User: Which surface of the target does this binder cover?

Advisor: It covers mainly one helix of a tail fiber assembly protein from Cupriavidus gilardii, along with a nearby loop. All structures and binding effects here are computed, so they are plausible estimates and not measurements.

User: Here are the target and the 72-residue starting minibinder.

Target: MFAKWIEADGRYAFSETDNGGLEISADEHIALLDGQGRGLRIIEGDDGRPVLSQGGEVDQEIIKKAQAMRRDAMMASAGRRMGPLQDAVDLGIATAAEAELLEDLKRYRVALSRLDMDADQIDWPIEP

Starting binder: MKLYLLLMVYDPSDDAYYNVFRIDDGRLFLVRSPFGSRVEVSETSLEEVEELVREFKEKGVEVKLEGLEEVR

The predicted pose of the binder on its target:
């Protein structure tokens, strides 16, 4: 695996073949990807090798806002599905499957509302 | 710091949310948030954003361009 710093883009290009960059191990590449997934940035180190950085407060604020907006979109989507199901229950005409789905969606929205937007990794619940 | 939302898209083909923000100094940032919490942040440009929007539209992905919003 090769890592080449691309000055015009301000980032590394990674390649299985020699791209003129520094050779890095597969484990090193995996560690960089893991760090990036945790909100760290891949930057050029003093020796030209890719290293992880905290990404600073800018990245943290951007990530937090994006995740909050994702949560809000997922909440709204679930809410749109719940409306007709709740009406069916209220009218006494819901099927057993509709009542079960409504309950699952309620649990899903509660789970979404309890997510910690400051966490390093967010365990997004699966939409029923 | 203030974040101005320029784009928010859900792409079902890779199960990921995409956000583009502008910050106070004018720099643009792209956030890719795939299911499973691996978040990718990179600096981008208006030209790259316009190309990304075009690619989403070609795929049939719903794109709703918002005006500038103050976000916190």
């Amino acid at each position: 695996m090769f890592a080449k710093w691309i000055e015009a883009d301000g980032r590394y290009a990674f390649s299985e073949t020699d791209n003129g960059g520094l050779e890095i191990s597969a484990d090193e590449h995996i560690a960089l990807l893991d760090g990036q997934g945790r909100g760290l940035r891949i930057i050029e180190g003093d020796d030209g090798r890719p290293v992880l950085s905290q990404g600073g407060e800018v990245d943290q604020e951007i990530i937090k806002k994006a995740q909050a907006m994702r949560r809000d979109a997922m909440m709204a989507s679930a809410g749109r599905r719940m409306g007709p199901l709740q009406d069916a229950v209220d009218l006494g005409i819901a099927t057993a499957a509709e009542a079960e789905l409504l309950e699952d969606l309620k649990r899903y929205r509660v789970a979404l509302s309890r997510l910690d937007m400051d966490a390093d990794q967010i365990d997004w619940p699966i939409e029923p | 710091m203030k974040l101005y939302l320029l784009l928010m898209v859900y792409d079902p083909s890779d199960d990921a949310y995409y956000n583009v923000f502008r910050i106070d100094d004018g720099r643009l940032f792209l956030v890719r948030s795939p299911f499973g919490s691996r978040v990718e942040v990179s600096e981008t440009s208006l030209e790259e954003v316009e190309e990304l929007v075009r690619e989403f539209k070609e795929k049939g992905v719903e794109v709703k361009l918002e005006g500038l919003e103050e976000v916190r």

How do they fit together?

Advisor: The binder lays its strands across the helix. Its Phe21 rests on target Ile62, Lys65, Ala66 and Met69, with Asn19 on Ala66 and Tyr17 on Arg70. Binder Met1 and Phe29 cover target Val58, while binder Phe35 reaches Trp124 in the target loop.

User: Describe how S37G+E43R binds compared with the starting design.

Advisor: It is predicted to bind more tightly, and becomes the running best. Binder loop residue Ser37 grazes target Gln121, whereas glycine has no lasting contact. On the fourth strand, Arg43 brushes target Arg41, where Glu43 has no partner. Binder Tyr17 also picks up target Met74. Glycine may let the loop settle more comfortably, but neither replacement can be credited alone.

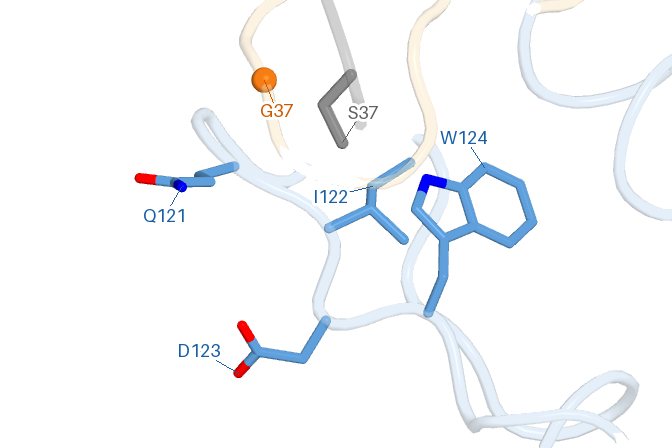
S37G is shown near target Gln121 and Trp124, with the old side chain gray, the new residue orange and target residues blue. Here and below, any dashes link polar atoms that lie close in one sampled model; only those that persist from model to model count as bonds in the text.

User: Does Y17I+F21Y make the binder more or less effective?

Advisor: Far less effective, the prediction says. Both positions are on the binder's second strand, where Tyr17 lies against target Arg70 and Met74, and Phe21 covers the middle of the helix. The design has no reliable placement, so its new contacts are unknown. Isoleucine removes a broad ring and tyrosine brings a hydroxyl to a largely nonpolar patch; either could be costly.

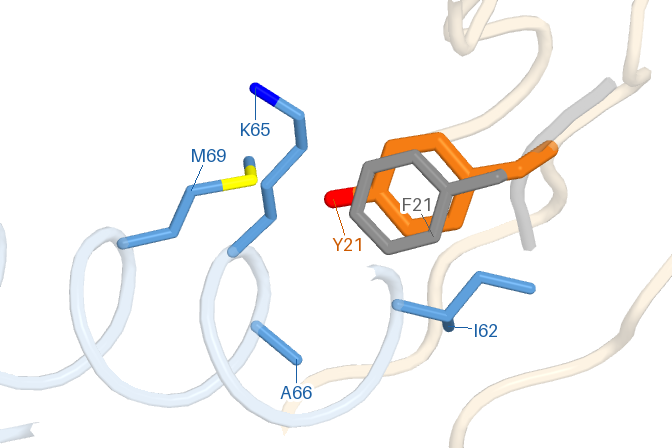
F21Y is shown with target Ile62, Lys65, Ala66 and Met69.

User: Is N19Y+F21Q+E48Y better, worse or a tie?

Advisor: Much worse, as modelled. In the running best, binder Asn19 touches target Ala66, Phe21 sits beside it, and Glu48, on the binder's helix, is off the interface. No trustworthy arrangement emerges for this design. Trading the central ring for polar glutamine is a plausible cause, though the effects of the tyrosines cannot be separated from it.

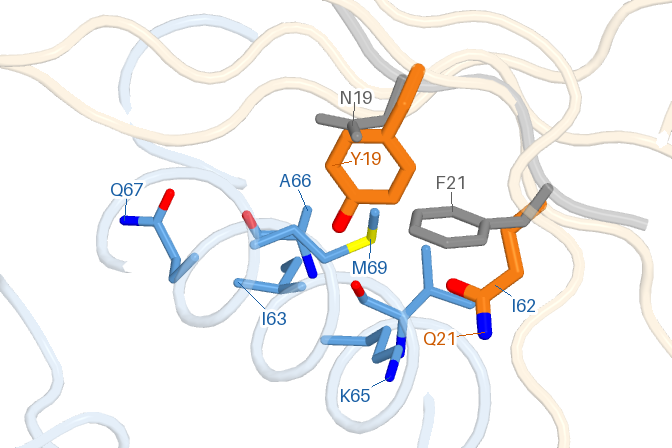
F21Q and N19Y are laid onto the earlier design's pose, near target Ile62, Ala66 and Met69.

User: Tell me whether F21W+E40D gains or loses affinity.

Advisor: It loses predicted affinity. Binder Trp21 keeps target Ile62, Lys65 and Met69 but gives up Ala66. Position 40, on the fourth strand, has no steady partner with either acid. Binder Leu3 gains target Glu61 and binder Ser33 hydrogen-bonds to target Arg70, without rescuing the design. The larger ring probably fits this patch less neatly than phenylalanine.

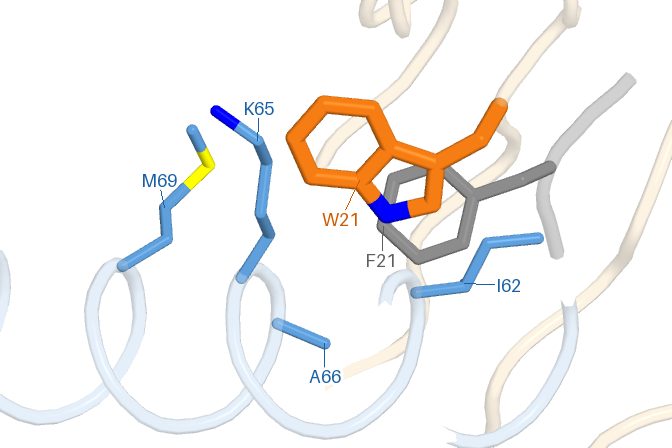
F21W is shown against target Ile62, Lys65, Ala66 and Met69.

User: Gain, loss or no change from M1R+F35K+V39I?

Advisor: A large predicted loss. All three sit in binder loops. Arg1 keeps target Val58 and turns methionine's contact with Glu61 into a salt bridge, while Ile39 adds target Gln67 to valine's Ile63. Lys35 leaves target Trp124 and Ile126, which phenylalanine covers, and lies against Arg70, perhaps an awkward pairing of positive charges. Binder Tyr17 also loses target Met74, and Asn19 loses Ala66, so the cost may be spread out.

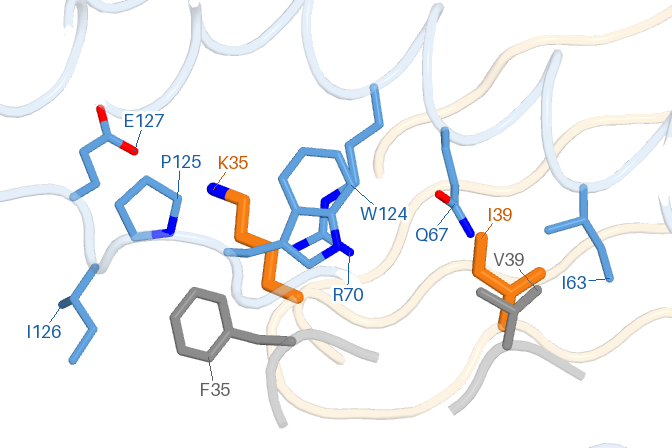
F35K and V39I are shown with target Ile63, Gln67, Arg70 and Trp124.

User: How would you describe the impact of Y17M+R38Q on binding?

Advisor: Strongly negative in the prediction. Binder Tyr17 gives up the ring that rests on target Arg70 and Met74, while the binder's loop residue Arg38 has no steady contact to lose. The design cannot be placed with confidence. Suspicion falls on position 17, since flexible methionine lacks a flat face to set against arginine.

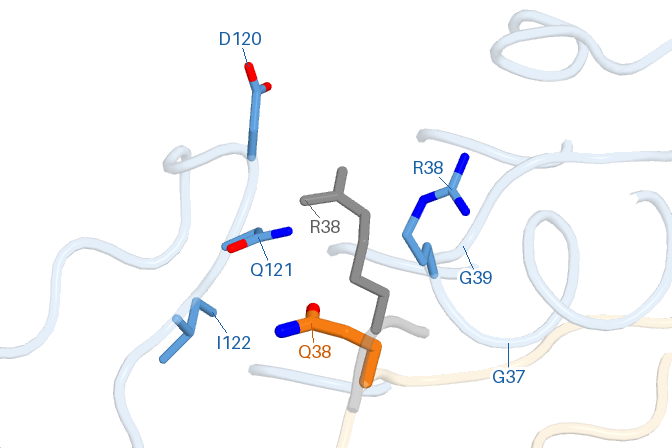
Binder replacement R38Q is shown near target Gly37, Asp120 and Gln121.

User: Describe how M1R+M8L binds compared with the running best.

Advisor: It is expected to bind more weakly. Binder Arg1 retains target Val58 and Glu61 and adds a salt bridge to the latter. On the first strand, Met8 rests on target Met69, but Leu8 only skims Met69 and Ala73. The shorter, branched side chain may lack the reach, although arginine could carry its own cost.

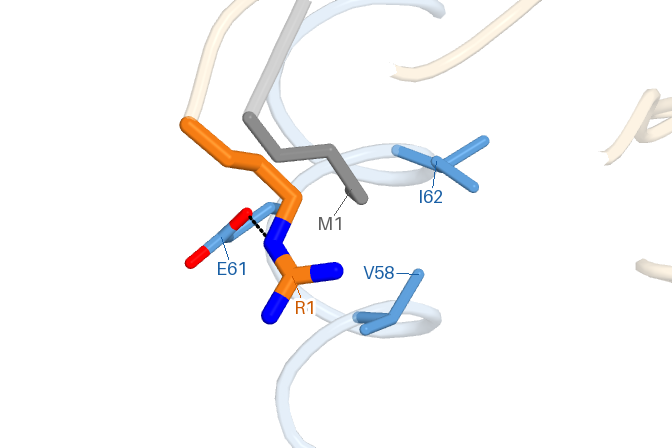
M1R is shown with target Val58, Glu61 and Ile62.

User: Does M1H+Y17K make the binder more or less effective?

Advisor: Much less effective, as computed. The design replaces the binder's terminal methionine, on target Val58 and Glu61, and its tyrosine, on Arg70 and Met74. Its position on the target is too uncertain to read contacts from. Lysine would put a positive charge near Arg70, but neutral replacements at 17 also accompany large losses, suggesting that the missing tyrosine matters more.

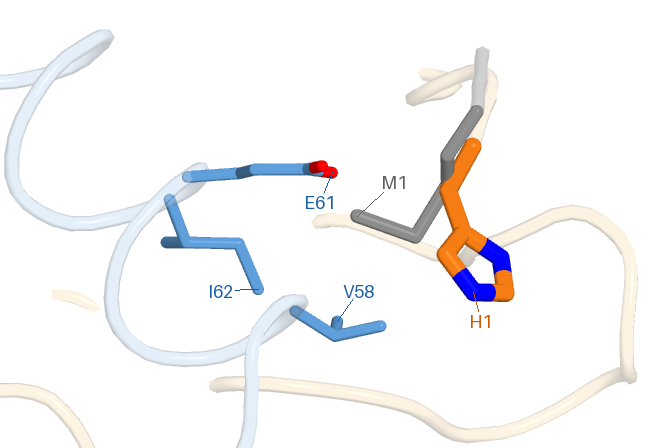
M1H is shown beside target Val58, Glu61 and Ile62.

User: Better, worse or a tie for L3F+N19A?

Advisor: Worse, by prediction. In the binder's opening loop, Phe3 keeps leucine's contacts with target Ile62 and Lys65 and gains Glu61, which binder Met1 loses. Ala19 no longer reaches target Ala66, though binder Ser33 gains a hydrogen bond to Arg70. Shrinking position 19 may leave a gap, while the new ring may merely displace a neighbor.

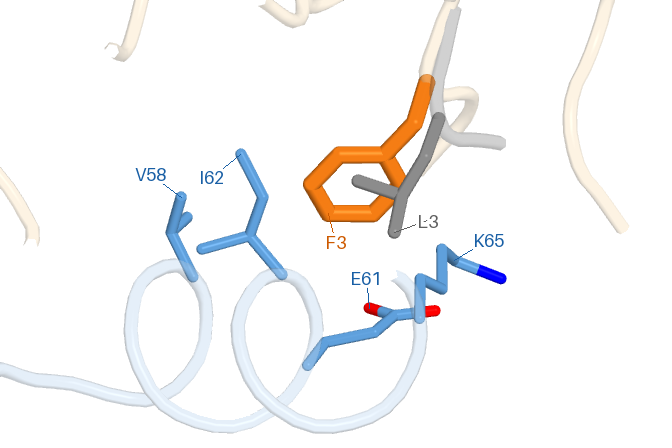
L3F is shown with target Glu61, Ile62 and Lys65.

User: Does Y17N+E40F gain or lose affinity?

Advisor: It loses a great deal of modelled affinity. Binder Asn17 only grazes target Arg70, where tyrosine covers Arg70 and Met74, and binder Asn19 slips off Ala66. Phe40, unlike glutamate, reaches target Leu33 and Asp34. That outlying contact apparently cannot make up for thinner coverage of the main helix.

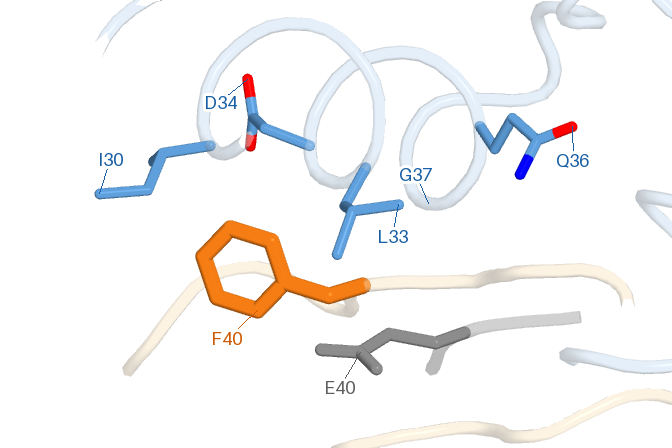
E40F is shown near target Leu33 and Asp34.

User: Gain, loss or no change from N19F+F35Q?

Advisor: A predicted gain, and both replacements join the running best. Binder Phe19 keeps asparagine's contact with target Ala66 and extends to Arg70. Gln35 trades packing on target Trp124 and Ile126 for hydrogen bonds to Arg70 and the Trp124 backbone. Binder Ser33 also bonds to Arg70. Arginine seems well served by rings along its length and polar partners at its tip, though each replacement's share is unknown.

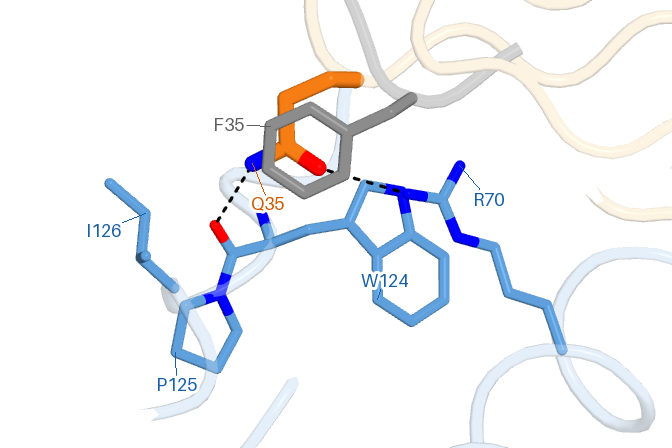
F35Q is shown with target Arg70, Trp124 and Ile126.

User: What is the impact of R27E+R38P on binding?

Advisor: Negligible, as predicted, so the running best stays. Binder Arg27, on the third strand, brushes target Val58, and binder Arg38 now leans on Gln121. Neither glutamate nor proline keeps a steady contact, which suggests that these peripheral interactions contribute little.

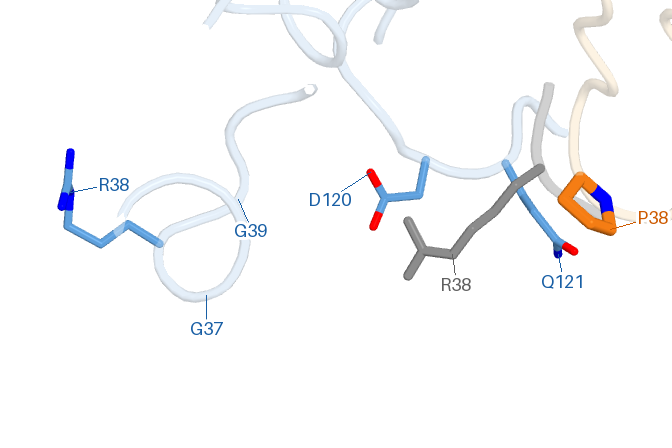
Binder replacement R38P is shown near target Asp120 and Gln121.

User: Describe how Y17N+V39L+E40K binds compared with the running best.

Advisor: It is predicted to bind far more weakly. Binder Asn17 still touches target Arg70 and adds a hydrogen bond, Leu39 keeps valine's Ile63 and Gln67, and Lys40 swaps a glancing touch on target Gly37 for a salt bridge with Glu7. Binder Val41 gains target Ile62, while Ser33 loses its bond to Gln67. These contacts hardly explain so large a drop, but losing Tyr17 again coincides with one.

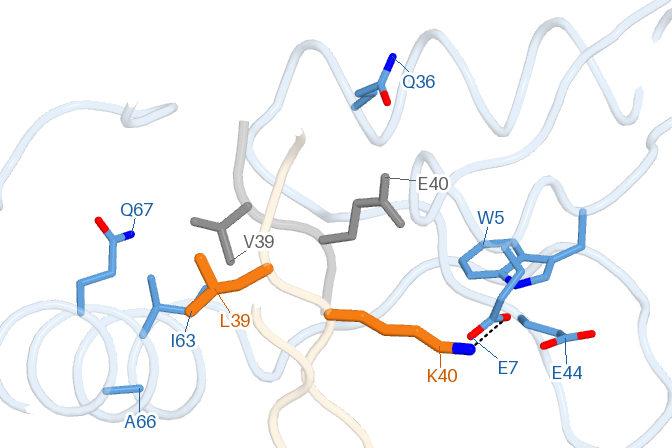
V39L and E40K are shown with target Glu7, Ile63 and Gln67.

User: Does M1Q+D24E+S42R make the binder more or less effective?

Advisor: More effective, as modelled, and it becomes the running best. Binder Gln1 keeps target Glu61 but drops methionine's contact with Val58. Loop position 24 and fourth-strand position 42 have no lasting target contact before or after. The contacts leave this improvement unexplained.

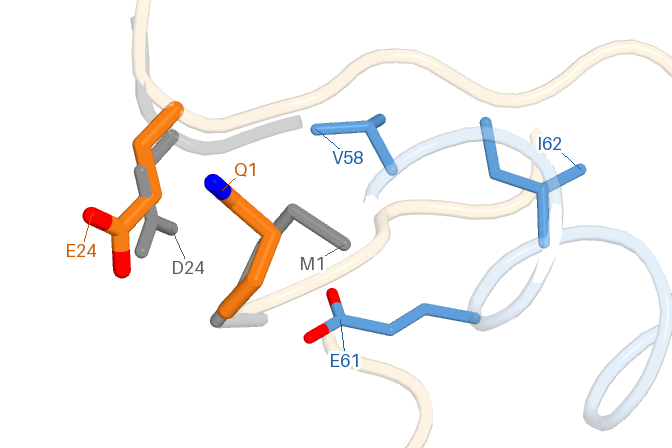
M1Q and D24E are shown with target Val58, Glu61 and Ile62.

User: Is E40Q+S45T+E55R better, worse or a tie?

Advisor: A predicted tie, so none is carried forward. These binder positions lie on the fourth strand, a loop and the helix, respectively, and neither old nor new side chains hold onto the target. That probably explains why the shift in charge is tolerated.

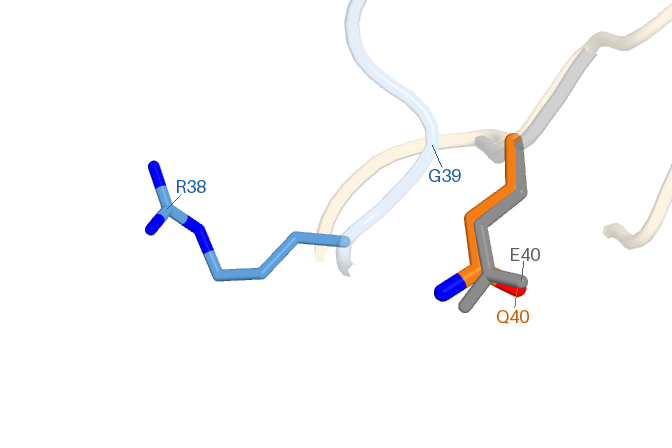
E40Q is shown near target Arg38 and Gly39, with the old binder laid onto the new pose.

User: Tell me whether S13A+E40Q gains or loses affinity.

Advisor: Neither; computed affinity is about the same, and the running best stands. Binder loop position 13 stays off the interface. Gln40 here finds target Gln36, where glutamate has no partner, while binder Val41 loses target Asp59. These changes may cancel, or both may be minor.

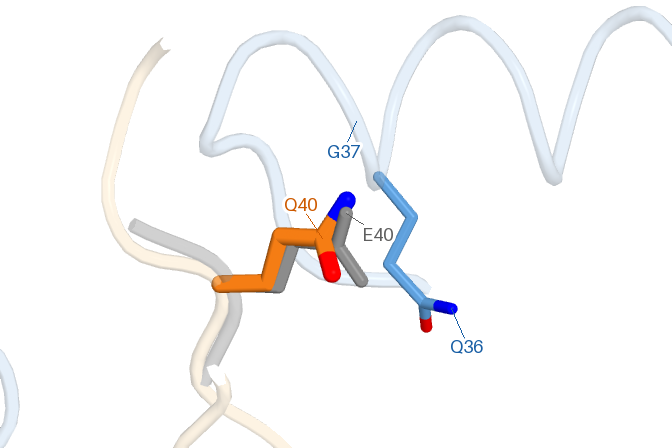
E40Q is shown near target Gln36 and Gly37, with the old binder laid onto the new pose.

User: Gain, loss or no change from M8V+F19V+V71Y?

Advisor: A large loss in predicted binding. Binder Val8 touches target Ala73 instead of Met69. Val19 keeps target Ala66 but trades Arg70 for Met69, and Tyr71, near the binder's end, loses valine's contact with Lys65. Binder Phe29 also leaves target Val58, and Val39 leaves Gln67. The smaller strand residues may fill the interface poorly, though the bulkier tyrosine could contribute.

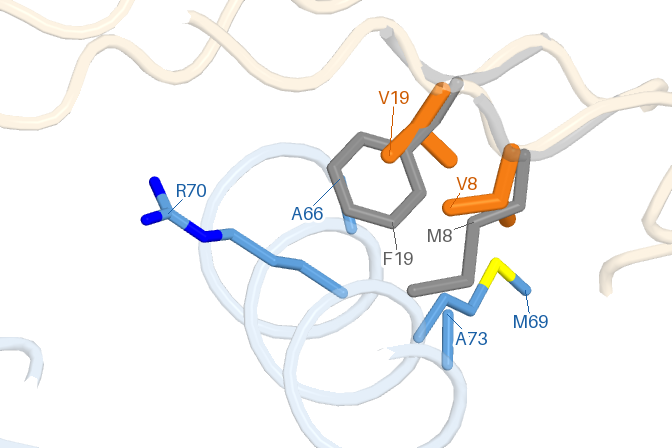
F19V and M8V are shown with target Ala66, Met69, Arg70 and Ala73, with the old binder laid onto the new pose.

User: How would you describe the impact of F29I+G37R?

Advisor: Strongly negative, according to the prediction. Binder Phe29, on the third strand, covers target Val58 and Ile62, while binder Gly37 just brushes Gln121. No dependable complex emerges after the replacements. Isoleucine may cover that nonpolar patch less well, or arginine may strain a loop that suits glycine.

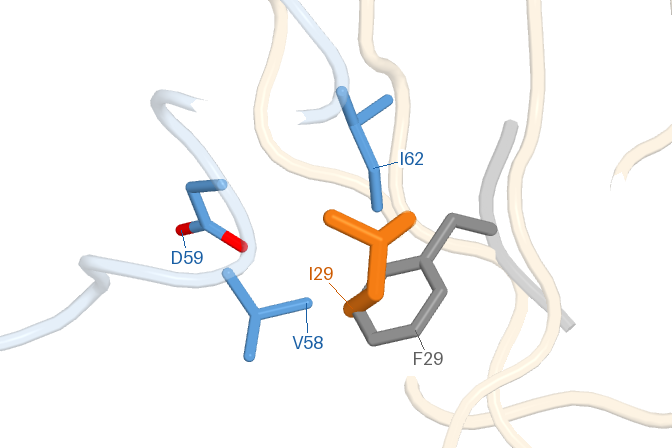
F29I is laid onto the earlier design's pose, near target Val58, Asp59 and Ile62.

User: Which design is best overall?

Advisor: The one carrying M1Q+N19F+D24E+F35Q+S37G+S42R+E43R. It is predicted to bind far better than the start, with a confidently modelled interface.

Final binder: QKLYLLLMVYDPSDDAYYFVFRIEDGRLFLVRSPQGGRVEVRRTSLEEVEELVREFKEKGVEVKLEGLEEVR

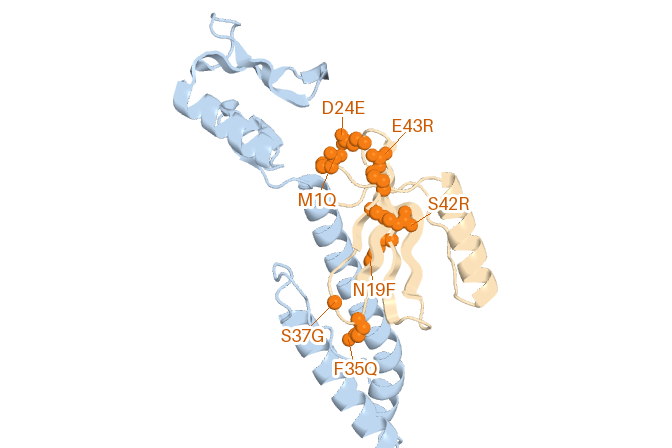
The whole final complex shows the target in pale blue, the binder in pale orange and the side chains that differ from the start as orange spheres.

User: What does this target want from a binder?

Advisor: The predictions favor a row of aromatic binder residues along the target helix: Tyr17 on Arg70, Phe19 on Ala66 and Arg70, and Phe21 on Ile62, Lys65, Ala66 and Met69. Nonpolar binder side chains surround them, with Phe29 on target Val58 and Ile62, Leu3 on Ile62 and Lys65, Leu5 and Met8 on Met69, and Val39 and Val41 on Ile63. Toward the target loop, they favor neutral hydrogen bonders, with binder Ser33 engaging Gln67 and Arg70, and Gln35 engaging Arg70 and the Trp124 backbone.

Because the replacements come in groups, lessons about single positions remain inferences. Still, the predictions argue against replacing binder Tyr17, Phe21 or Phe29, shortening the side chains at 8 or 19, or putting lysine beside target Arg70. Outlying salt bridges do not appear to compensate for weaker packing on the helix.